Engineer: How does an antibody grip a site where greasy side chains lie among charges and hydrogen-bonding groups? It has to cover the former without stranding the latter. Our target is the putative carboxymethylenebutenolidase from Synechocystis sp.

Its sequence is: MTVDIKTTLVTIPNQNLQIAGYLAEPVAVGQYPVVIVIQEIFGVNSHIRDVTERVAKEGYVAIAPAIYQRQAPGFEEGYTPEGIEAGRKLKDQTSSAEILSDLEATIAYAQTLPNVKPEEVGLIGFCFGGWIVYLGASLPTVKATASFYGAGIPHWAPGTAEPPITYTDKIQGTLYAFFGLEDTSIPMADTEQIEQALTKYQVNHKIFRYPGADHGFFCDQRASYNAEAAADAWQKVKQLFQTELK

The starting Fv is: VH: QVQLVQSGAEVKKPGSSVKVSCKASGGTFSSYTINWVRQAPGQGLEWMGGIIPIYGTANYAQKFQGRVTITADKSTSTAYMELSSLRSEDTAVYYCARDKYDIWSGYSGMDVWGQGTTVTVSS VL: QSVLTQPPSASGTPGQRVTISCSGSSSNIGSDTVNWYQQLPGTAPKLLIYDNNQRPSGVPDRFSGSKSGTSASLAISGLQSEDEADYYCAAWDDSLSGVVFGGGIKLTVL

Predicted structure:
């Protein structure tokens, strides 16, 4: 059963940086776990705001930080070739260290909110955000991670940083990873490497692979949407957060 | 290795439309931008627009906005370019070309080209 | 008028080094990678250089690219008769939100 929510534009301080954030939270008085919602390459756009609201309606304080705050404040794009080119340039200008620092700042900000349980942190992210939340799962405060079609987890990082798979031994929470079998940006071998790493380091995990689903299958605002895969994946996300975030 | 095979030559009258197809085989189609580039006789290359088949979204060069429609059919791995209100100046070879990298890795030029489709506009 | 400017022609003799220029702006070459295409008569263009200076598999190392500011260059060392072709520079243009080409340069090998 979903709950009534309110939404707010917030500013998340990280030393001298002021990170724009989209906050959605239940209106009812209570203490709620926090879920950080991480953008694709397109910024905190209408899809990411929709997901942030959907998470909050399930009884969480949900917050989406602007990952591109250093590169392009206010950046938001759609799913055209022009939007992809702009978003990819910004992705390649990011830093793994800065992304981790901004995730920590977002957690710290959420913990100042009077309706947040301070020890209950979940992550959910899509595409580039799937990559980011896998990396962010290495933070010791993260209890639950939903990584959707995260490309490059085994073999890509900006600059000279190590790819997120090399952080797998630091993951203490539960991680669910979601992939479409038609997604050519993420070959089957990559998903197998991820599964092998999670098994090797004894991370509590599940890998969901969806026949007929392609990159971006969760987004109902573009042609890649796969309603059956998206519905199943959402049920798995709800179960994950209900189990791991008290 | 991916190959792009285009539909055959067309002879059209002024004022009509043409729809050129571009079928991909032997490789990945849906997660790459498919571009359309034309070349009038004795002239240079001119980008018309592109589409990302996985998302079904296209962008167009301003010169062609309103006359060109670019679409894709993921189930057949085929992209289409339709140019309407044809004029004699639209006589050209029309190429489809796939970006070198998929949508994750970034634009870096077009490394796979179709053989070209000659469209002749004459009365 | 092409957004990127190339001279209309160039020539050289076998064994020479030739340099082909391409001039753009801050909205294209100045902020995005440059790509080069070779087009032999009657054929589709072929990607020759990507990411300013990288060669696809199968392109000889006597082809090299460079970029400085809003300008780019294609150099061909050890010129051969089969290098006679049209050469195009290209880049993404942020202000036009699309791909722009140079006007092309006809290289003649004498």
């Amino acid at each position: 059963m979903t709950v009534d929510i309110k939404t707010t534009l917030v500013t998340i301080p990280n030393q001298n940086l002021q990170i724009a954030g989209y906050l959605a939270e239940p209106v009812a008085v209570g203490q709620y776990p926090v879920v950080i919602v991480i953008q694709e390459i397109f910024g905190v756009n209408s899809h990411i705001r929709d997901v942030t609201e959907r998470v909050a309606k399930e009884g969480y304080v949900a917050i989406a930080p602007a990952i591109y705050q250093r590169q392009a404040p206010g950046f938001e794009e759609g799913y055209t070739p022009e939007g992809i080119e702009a978003g990819r340039k910004l992705k390649d200008q990011t830093s793994s260290a800065e992304i981790l620092s901004d995730l920590e700042a977002t957690i710290a900000y959420a913990q100042t909110l009077p309706n947040v349980k301070p020890e209950e942190v979940g992550l959910i992210g899509f595409c580039f955000g799937g990559w980011i939340v896998y990396l962010g799962a290495s933070l010791p405060t993260v209890k639950a991670t939903a990584s959707f079609y995260g490309a490059g987890i085994p073999h890509w990082a900006p600059g000279t940083a190590e790819p997120p798979i090399t952080y797998t031994d630091k993951i203490q929470g539960t991680l669910y990873a979601f992939f479409g079998l038609e997604d050519t940006s993420i070959p089957m071998a990559d998903t197998e490497q991820i599964e092998q790493a999670l098994t090797k380091y004894q991370v509590n995990h599940k890998i969901f692979r969806y026949p007929g689903a392609d990159h971006g299958f969760f987004c109902d605002q573009r042609a890649s949407y796969n309603a059956e895969a998206a519905a199943d994946a959402w049920q798995k996300v709800k179960q994950l957060f209900q189990t791991e975030l008290k | 290795q991916v190959q792009l095979v285009q539909s055959g030559a067309e002879v059209k009258k002024p004022g009509s439309s043409v729809k050129v197809s571009c079928k991909a085989s032997g490789g990945t189609f849906s997660s790459y931008t498919i571009n359309w580039v034309r070349q009038a006789p004795g002239q240079g290359l001119e980008w018309m627009g592109g589409i990302i088949p996985i998302y079904g979204t296209a962008n167009y060069a301003q010169k062609f906005q309103g006359r060109v429609t670019i679409t894709a059919d993921k189930s057949t791995s085929t992209a289409y370019m339709e140019l309407s209100s044809l004029r004699s100046e639209d006589t050209a070879v029309y190429y489809c070309a796939r970006d070198k990298y998929d949508i994750w890795s970034g634009y870096s030029g077009m490394d796979v080209w179709g053989q070209g489709t000659t469209v002749t506009v004459s009365s | 008028q092409s957004v990127l400017t190339q001279p209309p022609s160039a020539s050289g003799t076998p064994g020479q080094r030739v340099t082909i220029s391409c001039s753009g702006s801050s909205s294209n070459i100045g902020s995005d990678t440059v790509n080069w295409y070779q087009q032999l008569p009657g054929t589709a263009p072929k990607l020759l250089i990507y990411d300013n200076n990288q060669r696809p598999s199968g392109v000889p190392d006597r082809f090299s690219g460079s970029k400085s500011g809003t300008s780019a260059s294609l150099a061909i060392s050890g010129l051969q008769s089969e290098d006679e072709a049209d050469y195009y520079c290209a880049a993404w243009d942020d202000s036009l939100s699309g791909v722009v080409f140079g006007g092309g340069i006809k290289l003649t090998v004498l």

Analyst: Every structure and binding effect we discuss is inferred by computation, not observed. HC and LC mark the binder's heavy and light chains, and unprefixed residues belong to the target. Numbering runs sequentially along each chain. We compare each variant with the reference, the best design so far.

Engineer: Tell me what HC I54M with HC Y55F does to predicted affinity.

Analyst: Probably lowers it, so the reference stays. In CDR-H2, HC M54 keeps H215 but loses the isoleucine's packing against D214 and S224. HC F55 gains F42 while giving up S224 and a backbone hydrogen bond with A223. The hold on these target loops may loosen, though neither mutation can be blamed alone.

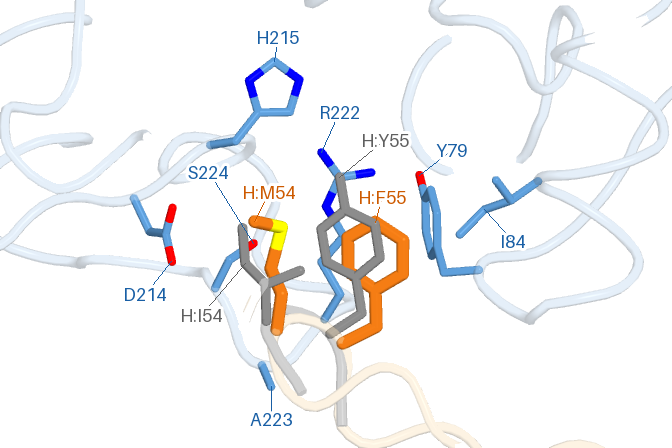
HC Y55F and HC I54M, with old side chains gray and new ones orange, beside target residues in blue, including Y79, H215 and S224. The close-ups each come from a single predicted structure, whose polar contacts are dashed; the description keeps to bonds found in a majority of the models.

Engineer: Is a variant with HC I52L, HC I103W, HC W104M and LC S97Y predicted to be a stronger binder or a weaker one?

Analyst: A far weaker one. The original residues touch P81, E82, I84 and R88, while HC W104 in CDR-H3 fills a pocket lined by K91, C127, F128, A151 and W156. The variant cannot be placed reliably, so its contacts are unknown.

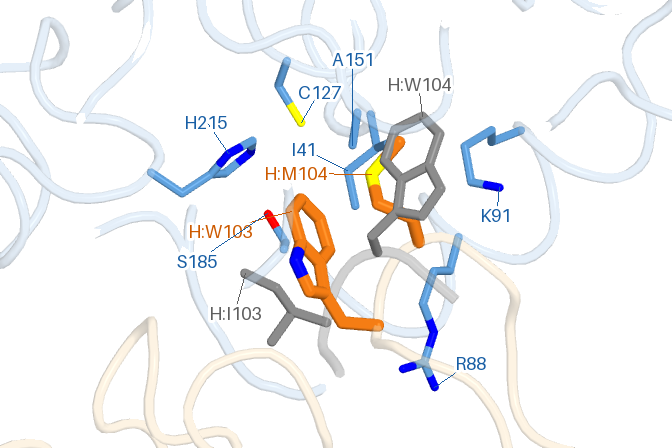
HC W104M and HC I103W near R88, K91, C127 and H215.

Engineer: Would HC Y55Q, HC W104Q and LC W92G make a stronger or weaker candidate?

Analyst: Far weaker, the prediction suggests. Three aromatic rings disappear: one against Y79 and I84, one in the pocket, and one over E82 and E85. Losing that much packing surface is a plausible cause, but no dependable pose emerges to confirm it.

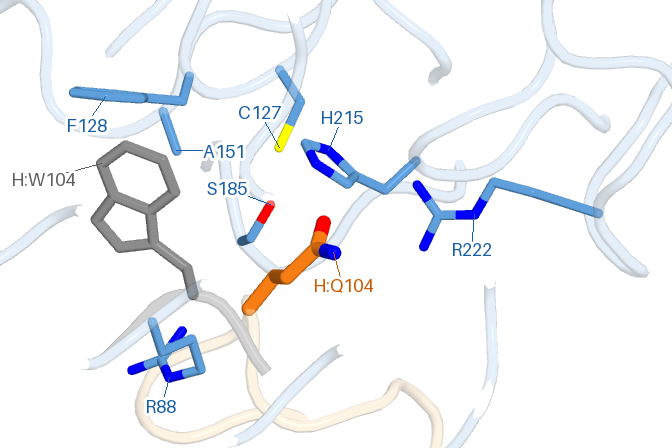
HC W104Q among C127, F128, A151 and S185.

Engineer: Do HC T33Y, HC Y55F, HC T57N, HC Y101T and HC I103F render the binder less effective?

Analyst: No, far more effective in the model, and this becomes the reference. HC F103 keeps I84, drops a backbone hydrogen bond to R88, and reaches I41, C127 and H215. HC F55 trades S224 for F42, this time retaining the A223 bond. Broader hydrophobic packing may explain the gain, although no mutation is isolated. Meanwhile, HC N57 loses the hydrogen bond to the Y79 backbone, HC Y33 only grazes P81, and HC 101 has no lasting contact before or after.

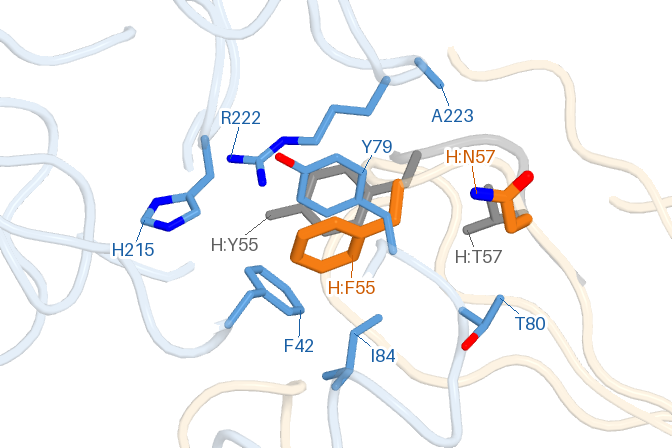
HC Y55F and HC T57N beside F42, Y79, T80 and R222.

Engineer: How would binding shift with HC I52V, HC I54K, HC F55Q and HC F103S?

Analyst: It is expected to weaken greatly. The replaced residues pack against I84, H215, F42 and their neighbors, and three become polar or charged. That presumably suits the patch poorly, though the new arrangement is too uncertain to describe.

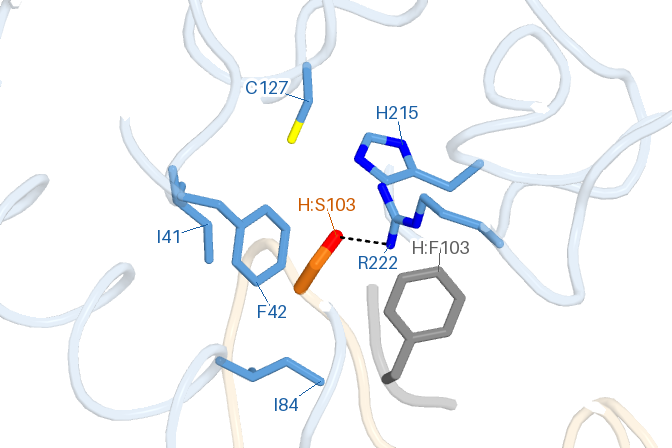
HC F103S near I41, I84, C127 and H215, with the old binder laid onto the new pose.

Engineer: Tell me what HC S31N, HC N57T, HC D102E and LC V99Y do to affinity.

Analyst: They raise predicted affinity, and all four carry forward. Where the aspartate only brushes S185, the longer HC E102 packs against it and hydrogen-bonds to T184. HC N31 keeps the T184 bond, HC T57 keeps T80 but loses Y79, and LC 99 stays off the interface. Elsewhere, HC Y107 engages P81, and HC I54 trades packing for a backbone bond with A223. Added hydrogen bonds may help, but the credit cannot be divided.

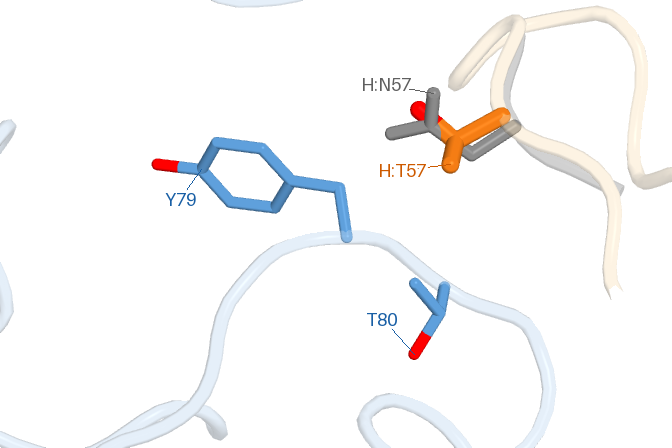
HC N57T beside Y79 and T80.

Engineer: Which better describes HC N31S with HC S105D: stronger than the reference, or weaker?

Analyst: Weaker, as computed. HC 31 hydrogen-bonds to T184 either way, and HC 105 remains at the fringe of R88, so the new negative charge forms no salt bridge. The contacts do not explain the decline.

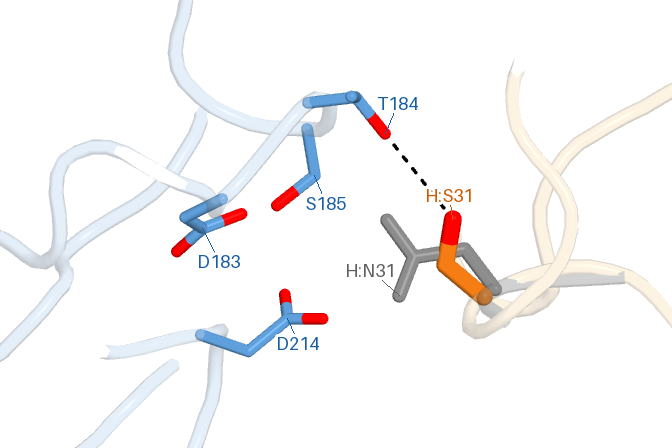
HC N31S near D183, T184, S185 and D214.

Engineer: Would HC E102D, HC F103W and HC W104Y give a stronger or weaker candidate?

Analyst: Neither; it is modelled as about equivalent, so the reference stands. HC D102 hydrogen-bonds to S185 instead of T184. HC W103 retains I84 and H215 and adds a backbone bond to R88, while HC Y104 stays in the pocket but loses F128. Other aromatic rings seem tolerated here, though gains and losses could be cancelling.

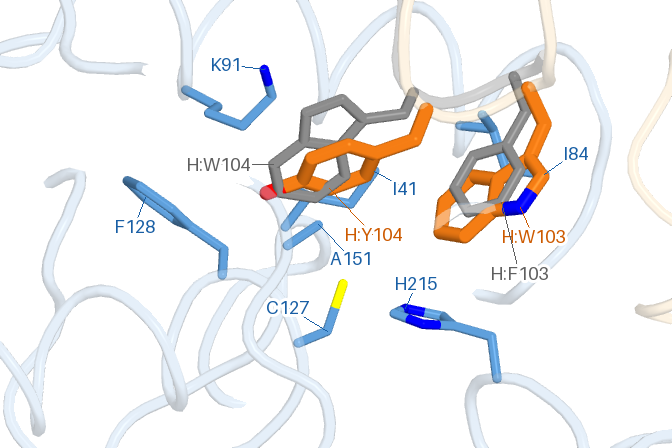
HC W104Y and HC F103W among I84, K91, C127, F128 and H215.

Engineer: Does HC E102D with LC D51E make the binder less effective?

Analyst: No, it is predicted to be more effective, and becomes the reference. The shorter HC D102 moves its hydrogen bond from T184 to S185. HC N31 also bonds to S185, and HC I54 regains D214 and H215. LC 51 makes no consistent contact in either form. A better fit around S185 is plausible, but the two mutations are not separated.

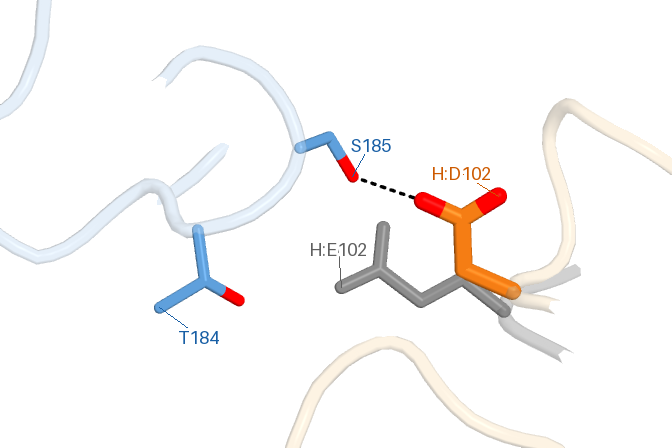
HC E102D beside T184 and S185.

Engineer: How would binding shift if the binder took on HC S30N and LC E51D?

Analyst: By prediction, hardly at all, so neither is kept. In CDR-H1, HC N30 hydrogen-bonds to D214 just as the serine does, and LC 51 still has no stable partner on the target. Either small polar side chain appears able to serve D214.

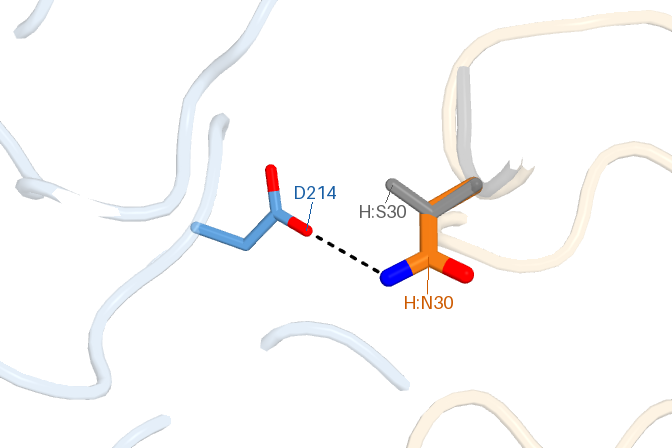
HC S30N beside D214.

Engineer: Tell me what HC K100R, HC S105T and LC E51D do to computed affinity.

Analyst: They leave it about unchanged, and the reference holds. HC 100 and LC 51 lack persistent contacts before and after, and HC T105 skims R88 as the serine does. Elsewhere, HC K74 gains a salt bridge with D214 and HC F103 touches I41, without evident net benefit.

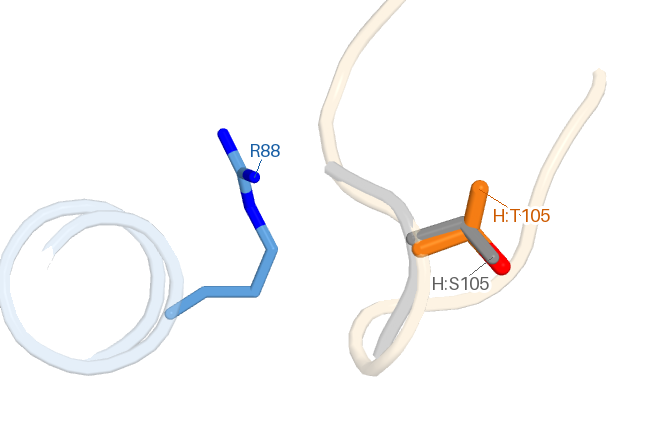
HC S105T beside R88.

Engineer: Is the variant with HC W104Q and HC Y107N a stronger binder or a weaker one?

Analyst: A far weaker one, by prediction. HC Q104 keeps the backbone bond to K91 and adds a hydrogen bond to S185, but all the tryptophan's pocket packing vanishes. HC N107 loses the tyrosine's hydrogen bond and packing at P81, and scarcely reaches E85. New polar contacts apparently cannot replace what the two rings provide together.

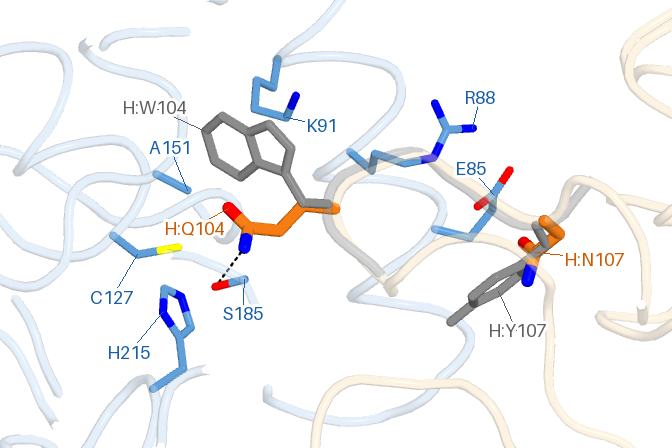
HC W104Q and HC Y107N near E85, K91, C127 and S185.

Engineer: Would HC W104Y with LC E51D be a stronger or weaker candidate?

Analyst: Neither; predicted binding is about the same, and the reference stays. HC Y104 preserves the K91 backbone bond and packs against K91, C127, F128 and A151, exchanging W156 for I41. LC 51 remains uninvolved. Tyrosine seems to fill the pocket adequately.

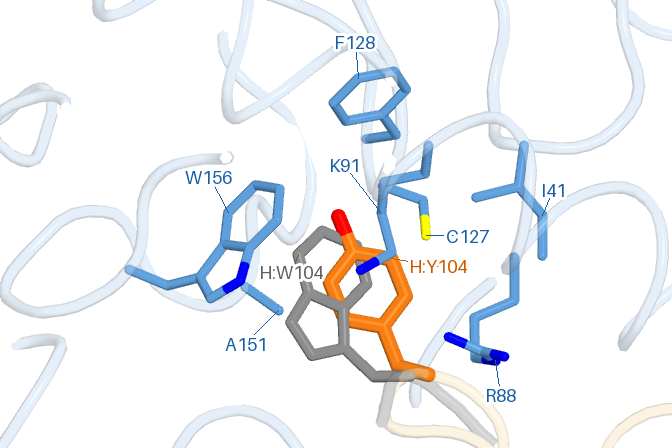
HC W104Y among I41, K91, F128, A151 and W156.

Engineer: Does HC W104F with LC E51D render the binder less effective?

Analyst: Yes, slightly less in the model, so it is set aside. HC F104 holds K91, C127 and A151 but loses F128 and W156, and LC 51 again makes no steady contact. Only a hydroxyl distinguishes this from the preceding tyrosine variant, suggesting that a little extra reach or polarity helps in this pocket.

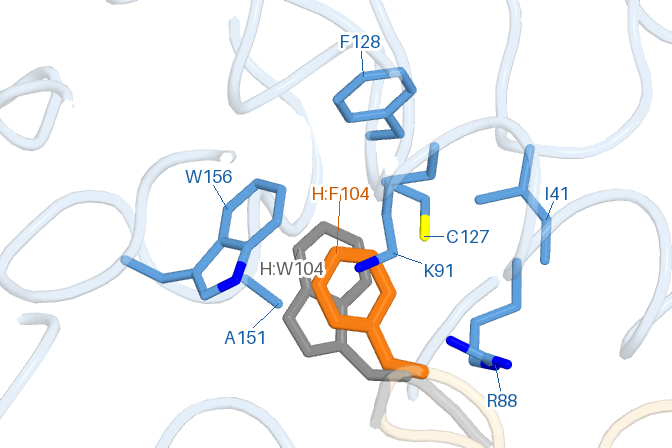
HC W104F among K91, C127, F128, A151 and W156.

Engineer: Which design comes out best overall?

Analyst: The reference established by HC E102D with LC D51E, which is predicted to bind far better than the start. Its net mutations are HC S31N, HC T33Y, HC Y55F, HC Y101T, HC I103F, LC D51E and LC V99Y, since HC 57 and HC 102 return to their original residues.

Its sequence is: VH: QVQLVQSGAEVKKPGSSVKVSCKASGGTFSNYYINWVRQAPGQGLEWMGGIIPIFGTANYAQKFQGRVTITADKSTSTAYMELSSLRSEDTAVYYCARDKTDFWSGYSGMDVWGQGTTVTVSS VL: QSVLTQPPSASGTPGQRVTISCSGSSSNIGSDTVNWYQQLPGTAPKLLIYENNQRPSGVPDRFSGSKSGTSASLAISGLQSEDEADYYCAAWDDSLSGYVFGGGIKLTVL

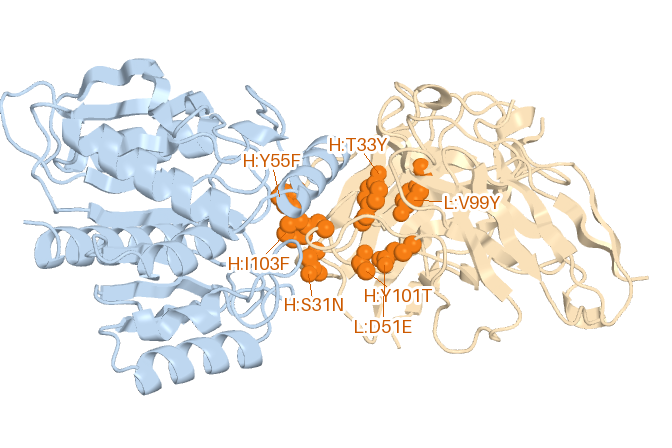
The whole final complex, with the target pale blue, the binder pale orange, and side chains that differ from the start as orange spheres.

Engineer: What does this target want from a binder?

Analyst: The predictions favor an aromatic core. HC 104 suits tryptophan or tyrosine in the pocket around C127 and F128, with phenylalanine slightly behind. The best design sets HC F103 against I84 and H215, HC F55 against F42 and Y79, and HC Y107 over P81 and E85, with hydrophobic HC I54 beside H215. Most of this evidence comes from combined mutations.

Around that core, they favor compact hydrogen-bonding side chains: serine or asparagine at HC 30 for D214, HC N31 for T184 and S185, and HC D102 for S185. LC W92 covers E82 and E85, while LC D32 and LC D94 form salt bridges with K89, though neither aspartate is varied. Above all, the predictions argue against replacing several core hydrophobic residues with small or polar ones, even when the replacements offer new hydrogen bonds.